Q: The target is DNA primase from Pseudomonadota, possibly a single domain of it: MPVDNSKLARWQSLDAAMVLKALADYAKEDQSYVPRLDTRSSRWHASAAGNDFEILCTGPKFWDDRANCGGGGALDLAMHLFGISFKKAARLLAERNL

The starting nanobody, numbered sequentially along its chain, is: DVQLVESGGGSVQAGGSLRLSCAASGRTFSDYLMAWFRQAPGKEREFVVAIAQLFGKTSYADSVKGRFTISVDNAKDTVYLQMNSLKPEDTAVYYCAASDSFKIDDRGSFYWGLGTQVTVSS

Predicted starting complex, target first:
């Protein structure tokens, strides 16, 4: 399926917490988390494809607290959660109507 | 784009300390992953430390843990690297770097400073 520039831009701007909930098998917000810099920040325990994650989200950006790495945008998050290529991530996002 | 200017390099004897500074200009400083890398002559540029200020997280290379500390001053848009217990192996050009992709291993996404020399003599 071809991916046009408007889809790429949309995926880059989607809220990371919303994308996480849409992609993960399980996602639960840590209600005890207190944001340090940006009040939009949230912390999530999630599982996807047999793996567990501790993800901080602020707008479209995320940080994996266990892997000590991060990214920005829905494609990056999909690739991170599932260990898949850009092409497969784009297909997954489209299949999930994101 | 962001521009980065390092300072604070110099010569010191083993066991000594130095503090490097990296002044950032351009975009909002806190939106970047800020990092220090270093490169010794004839070697590849290597990761030293990063701070994801947006999330309050830091990551240190094993070789510098407990000796180096990264910090930030948001009022001055400046990142610091406090280097203690310096060893001759720490001798290198130190580069400040910034990435809006937040991927340490995606060096093509980094904006780089010009570097500052640190020399540690035994």
């Amino acid at each position: 399926m071809p991916v046009d520039n408007s889809k790429l831009a949309r995926w880059q701007s989607l809220d990371a917490a919303m994308v996480l909930k849409a992609l993960a098998d399980y996602a639960k917000e840590d209600q005890s988390y207190v944001p340090r810099l940006d009040t939009r920040s949230s912390r999530w325990h999630a599982s996807a494809a047999g793996n567990d994650f501790e993800i901080l989200c602020t707008g479209p950006k995320f940080w994996d607290d266990r892997a000590n790495c991060g990214g920005g945008g829905a494609l990056d998050l999909a690739m991170h959660l599932f260990g898949i290529s850009f092409k497969k991530a784009a297909r997954l996002l489209a299949e999930r109507n994101l | 784009d962001v521009q980065l200017v390092e300072s604070g390099g110099g010569s010191v004897q083993a066991g000594g300390s130095l503090r490097l500074s990296c002044a950032a200009s351009g975009r909002t400083f806190s939106d970047y992953l800020m990092a220090w890398f270093r490169q010794a002559p004839g070697k590849e540029r290597e990761f030293v430390v990063a701070i994801a200020q947006l999330f309050g997280k830091t990551s240190y290379a094993d070789s510098v843990k407990g000796r180096f500390t990264i910090s930030v001053d948001n009022a001055k848009d400046t990142v610091y690297l406090q280097m203690n217990s310096l060893k001759p192996e720490d001798t290198a050009v130190y580069y400040c770097a910034a990435s809006d992709s937040f991927k340490i291993d995606d060096r093509g996404s980094f904006y780089w400073g010009l570097g500052t020399q640190v020399t540690v003599s035994s």

A: All structures and binding outcomes here are computed predictions, with no measurements behind them.

Q: Should I prioritize the binder mutant F55Y, G56S, F102M?

A: No, predicted binding falls. In the parent sequence, F55 rests against target L56, C57, T58, K61, F62 and W63, G56 grazes target R36, and F102 contacts target K61, W63 and G70. The mutant has no reliable pose, so the loss cannot be traced to one mutation.

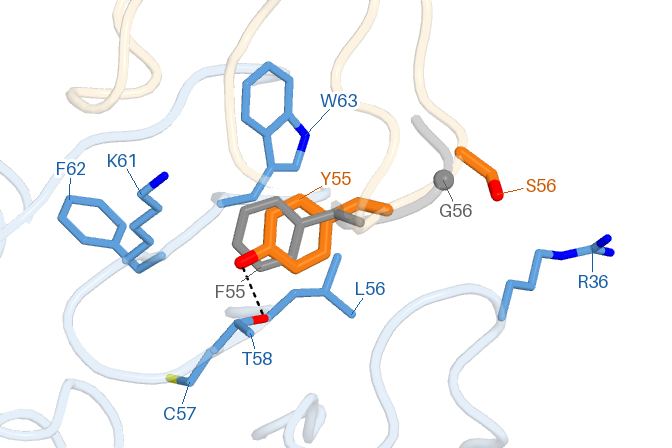
F55Y and G56S, with old side chains gray, new ones orange, and target residues including R36, L56 and W63 blue. The close-ups each come from a single predicted structure, whose polar contacts are dashed; a bond that most other predictions lack is treated as absent in the text.

Q: Does F102Y, K103S, D105I sacrifice binding strength?

A: No, predicted strength improves, and this becomes the parent sequence. Y102 lies against target K61 and G71, giving up the contacts with W63 and G70. S103 replaces a salt bridge to target D76 with a hydrogen bond. I105 reaches target D76 and M79, where the aspartate had no steady partner. Removing a negative charge near D76 while adding nonpolar contact plausibly helps, though no mutation is isolated. Elsewhere, binder L54, T58 and S59 gain contacts with target D38, N68 and W63, respectively.

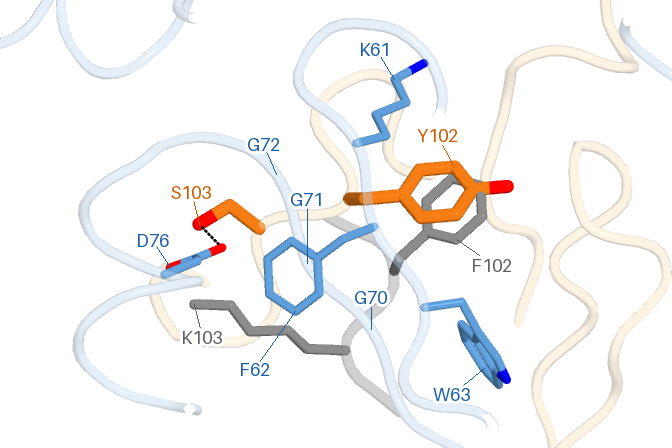
F102Y and K103S near target K61, W63, G71 and D76.

Q: Tell me whether L54F, I104V, I105S gains or loses affinity.

A: It loses a great deal of predicted affinity and cannot be placed with confidence. The parent's L54 sits against target D38, T58 and K61, while I104 only brushes the target. Phenylalanine may crowd the leucine's site, and serine probably forfeits I105's nonpolar contact with target M79.

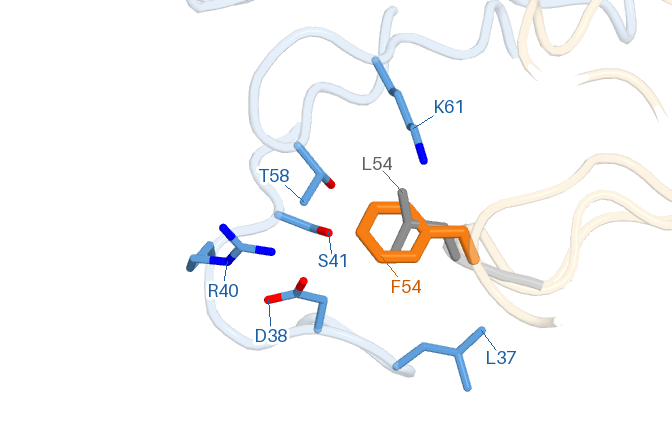
L54F near target D38, T58 and K61.

Q: Would F55L, S59T, S101V strengthen the binder's grip?

A: No, the modelled grip is far weaker, with no dependable pose. Leucine may be unable to cover the target strands as F55's flat ring does. However, the mutations also alter S59, which touches target W63 and hydrogen-bonds to the N68 backbone, and the lightly engaged S101, so the cause stays open.

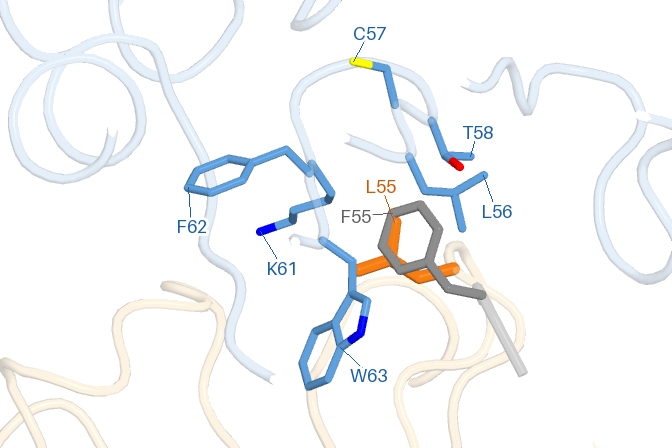
F55L beside target L56, T58, F62 and W63.

Q: Should L54S, F55I, T58R be high on my list to make?

A: No, predicted binding drops sharply, and no clear pose emerges. Binder L54 and F55 normally cover the patch around target K61, and binder T58 makes a backbone hydrogen bond to target N68. Shrinking both hydrophobic side chains likely strips away packing, while the arginine's effect is unclear.

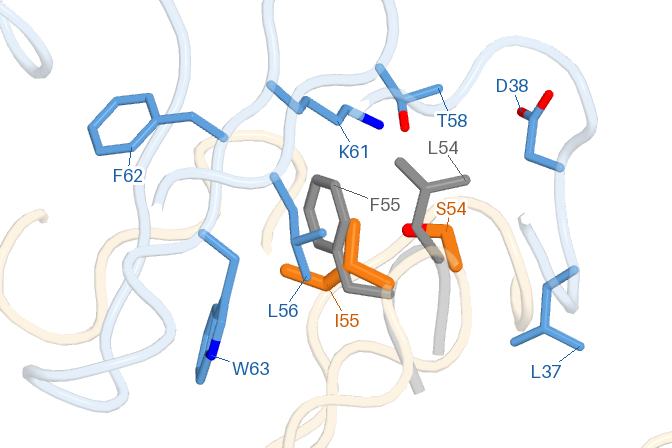
F55I and L54S laid onto the parent's pose, near target D38, K61 and W63.

Q: Does L54N with Y102L cost binding strength?

A: Yes, the predicted cost is large. With no trustworthy pose, I can only infer that polar asparagine replaces L54's packing poorly, or that leucine lacks the broad face Y102 presents to target K61 and G71.

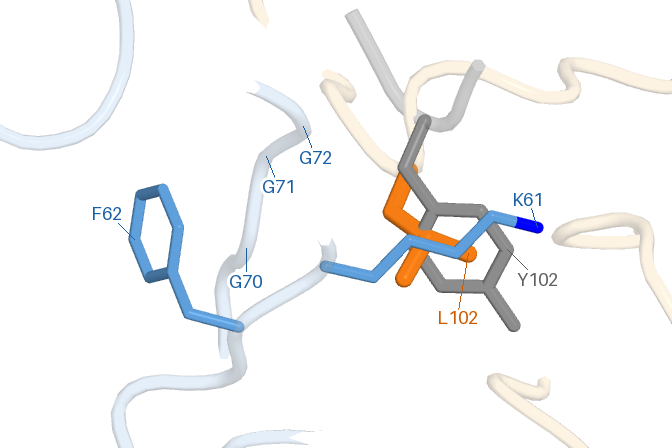
Y102L near target K61, G71 and G72.

Q: Does the L54I, D100N mutant gain or lose affinity?

A: It gains predicted affinity, and both mutations carry forward. I54 keeps leucine's contacts with target T58 and K61 but leaves D38. N100 makes the same backbone hydrogen bond to target K61 as the aspartate. These contacts do not readily explain the gain.

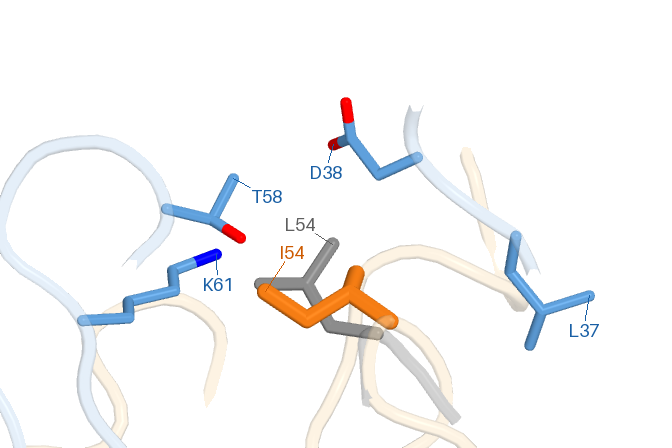
L54I near target D38, T58 and K61.

Q: Would F55V with Y102S tighten the grip?

A: No, it is expected to weaken greatly, and the binder's placement becomes uncertain. Both aromatic rings disappear, F55's from beside target W63 and Y102's from target K61 and G71. The small replacements probably leave those surfaces poorly covered.

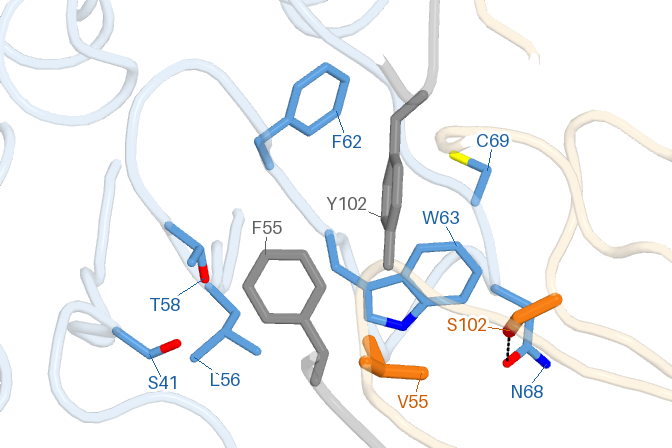
F55V and Y102S with target L56, F62, W63 and N68.

Q: Should I prioritize F29I, D31N, N100D?

A: Yes, predicted binding rises, making this the parent sequence. N31 forms a backbone hydrogen bond to target K61, which D31 only skims in the preceding parent, and binder S59 gains packing against target N68. Position 100 returns to aspartate and keeps its bond to K61, while position 29 has no steady contact either way. The new bond may help, but the credit cannot be divided.

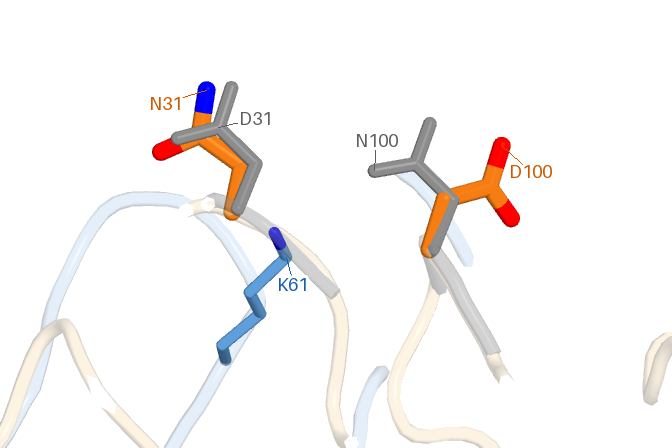
D31N and N100D beside target K61.

Q: Does F55S, K57R, Y102K sacrifice strength?

A: Yes, predicted strength falls steeply, leaving no credible pose. The parent's K57 lies along target L56 and W63 and forms a salt bridge with D65. Arginine keeps that charge, so losing the rings at 55 and 102 seems the likelier cause. Lysine at 102 might also repel target K61.

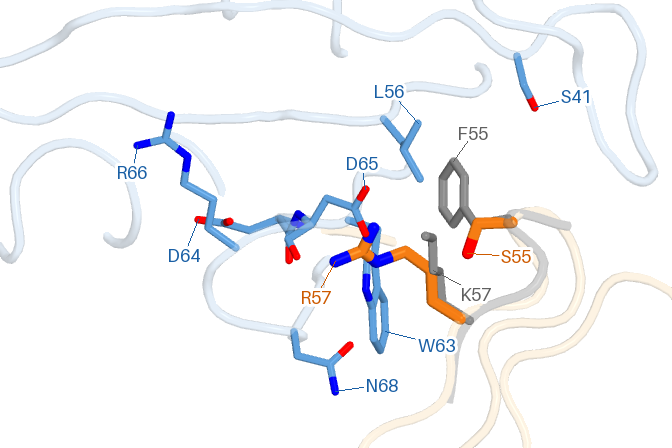
F55S and K57R laid onto the parent's pose, near target L56, W63 and D65.

Q: Tell me whether N31W gains or loses affinity.

A: It loses predicted affinity. Tryptophan reaches target loop residues L37 and D38, but the backbone hydrogen bond to target K61 is gone. The added packing apparently does not repay that loss.

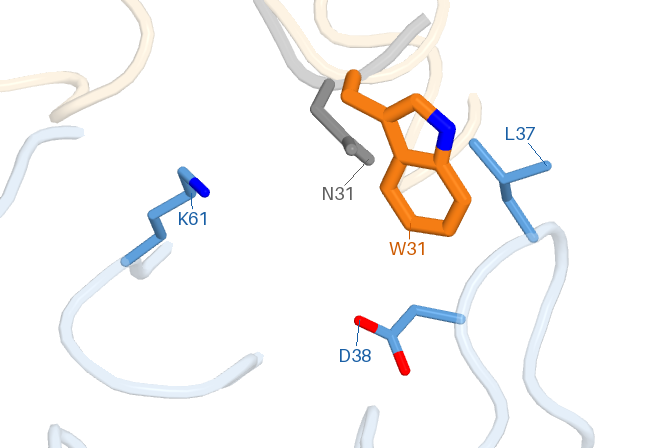
N31W near target L37, D38 and K61.

Q: Would S30L, G56A, S101F strengthen the hold on the target?

A: No, the computed hold is much weaker, and the pose is unresolved. In the parent, S30 grazes target L37, G56 grazes target R36, and S101 lightly meets target Q12, K61 and G72. All three grow, so crowding is possible, but such faint contacts cannot locate it.

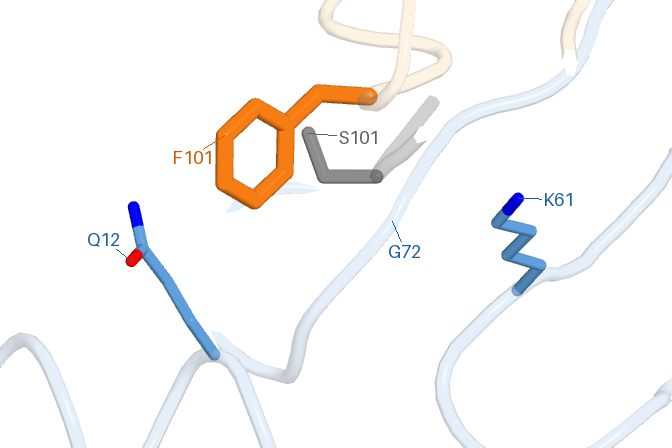
S101F near target Q12, K61 and G72.

Q: Is S101V alone worth prioritizing?

A: No, predicted binding falls sharply. Valine still brushes target Q12 and G72 but no longer K61, and binder I104 gains contact with target D76. These small shifts hardly explain the drop. Perhaps the CDR3 loop needs a small, polar residue here to hold its shape. S101V may therefore also contribute to the earlier loss alongside F55L and S59T.

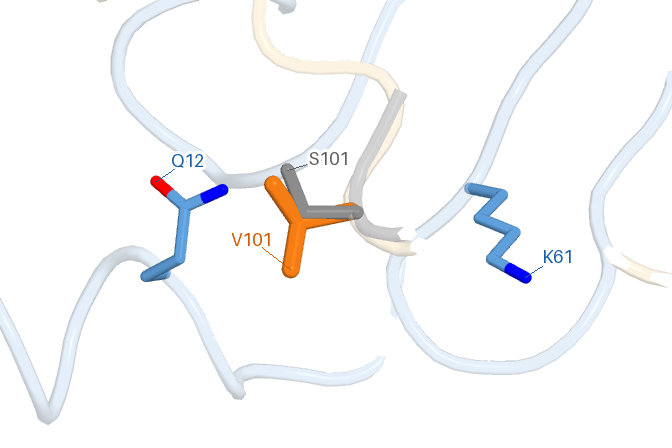
S101V beside target Q12 and K61.

Q: Does A52S, I54F, S103F give up binding strength?

A: Yes, a great deal in the prediction, with no convincing pose. The parent's A52 sits against target W63, I54 meets target T58 and K61, and S103 by now only skims target Q12, G72 and D76. Polarity at 52 or bulk at the other sites could be responsible. Both mutants with F54 fare badly, though neither isolates it.

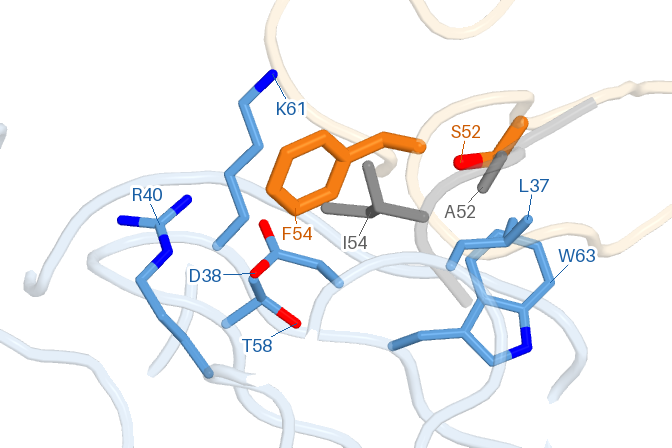
I54F and A52S near target T58, K61 and W63.

Q: Does Y102W gain or lose affinity?

A: It gains predicted affinity and joins the parent sequence. Tryptophan keeps tyrosine's packing against target K61 and G71 and its backbone-to-backbone hydrogen bond with G72, although binder F55 loses contact with K61. Since position 102 has the same partners, the larger ring may simply cover them better. Glycine leaves the backbone exposed, and lysine offers a long hydrocarbon stem, both of which suit a flat aromatic face.

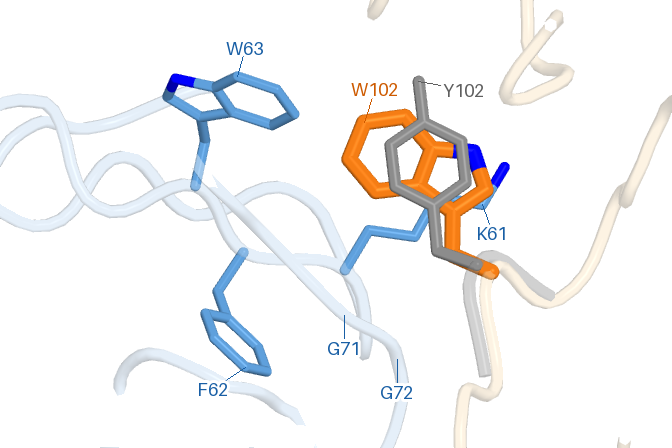
Y102W near target K61, G71 and G72.

Q: Would F55M, W102R, I105N strengthen the grip?

A: No, the modelled grip weakens greatly, and no reliable pose remains. Flexible chains replace both rings, and arginine brings positive charge toward target K61. Asparagine is also probably a poor substitute for I105, which nestles against the target's hydrophobic M79 and F86.

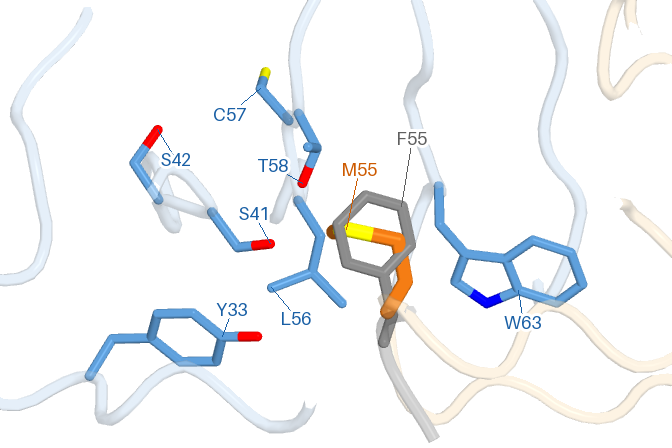
F55M laid onto the parent's pose, near target S41, L56, T58 and W63.

Q: Should I put S101L forward for making?

A: No, predicted binding falls. Serine lightly touches target K61 and G72, and leucine just as lightly touches Q12 and G72, so the contacts explain little. Leucine costs less against its parent than valine does, suggesting that branching close to the backbone may matter as well as size.

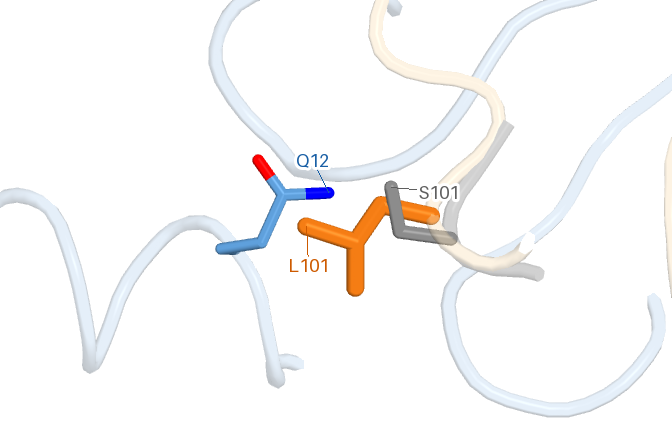
S101L beside target Q12.

Q: Does G56E with W102I sacrifice strength?

A: Yes, predicted strength drops heavily, with no well-defined pose. Isoleucine probably cannot match tryptophan's coverage of target K61 and G71. Glutamate could in principle pair with nearby target R36, but replacing G56 may strain the binder's CDR2 turn. The two effects cannot be separated.

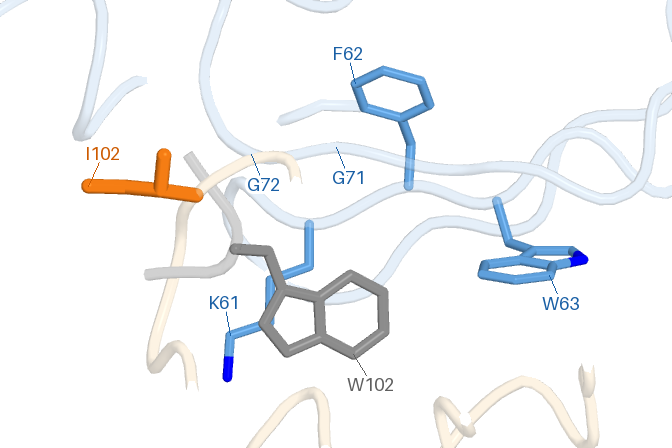
W102I laid onto the parent's pose, near target K61, G71 and G72.

Q: Which design is best overall?

A: It is the parent sequence established by Y102W, which differs from the start by F29I, D31N, L54I, F102W, K103S and D105I. Its interface is confidently modelled, and its predicted binding is far better than the starting design's.

Its sequence is: DVQLVESGGGSVQAGGSLRLSCAASGRTISNYLMAWFRQAPGKEREFVVAIAQIFGKTSYADSVKGRFTISVDNAKDTVYLQMNSLKPEDTAVYYCAASDSWSIIDRGSFYWGLGTQVTVSS

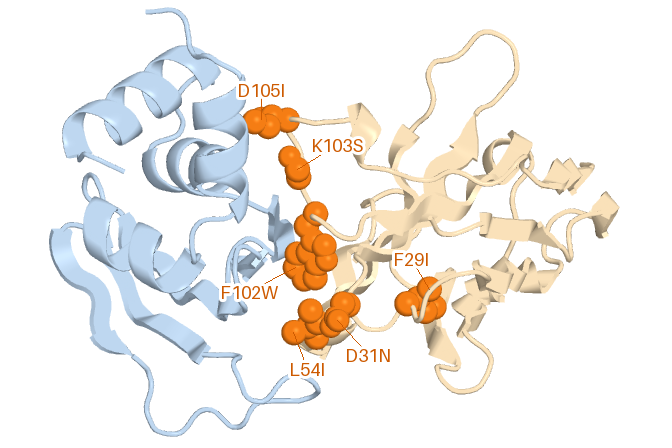
The final complex, with the target pale blue, the binder pale orange, and side chains that differ from the start as orange spheres.

Q: What does this target want from a binder?

A: The predictions favor two aromatic anchors. One is phenylalanine at binder position 55, on the target strands bearing L56, F62 and W63. Every mutant replacing it fares worse, though always with other mutations present. The other is a large ring at 102, against target K61 and G71, where tryptophan beats tyrosine directly.

Around these, the favored binder has A52 and S59 against target W63, an aliphatic residue at 54 against target T58, and K57 paired with target D65. Hydrophobic I105 meets target M79 and F86. Backbone hydrogen bonds link binder 31 and 100 to target K61, binder 58 and 59 to target N68, and binder 104 and 105 to target D76.

Single mutations argue against tryptophan at binder 31 and against valine or leucine in place of S101, even though that serine makes little contact. With less certainty, the predictions also disfavor removing either anchor ring, putting phenylalanine or a polar residue at 54, making 105 polar, or replacing G56.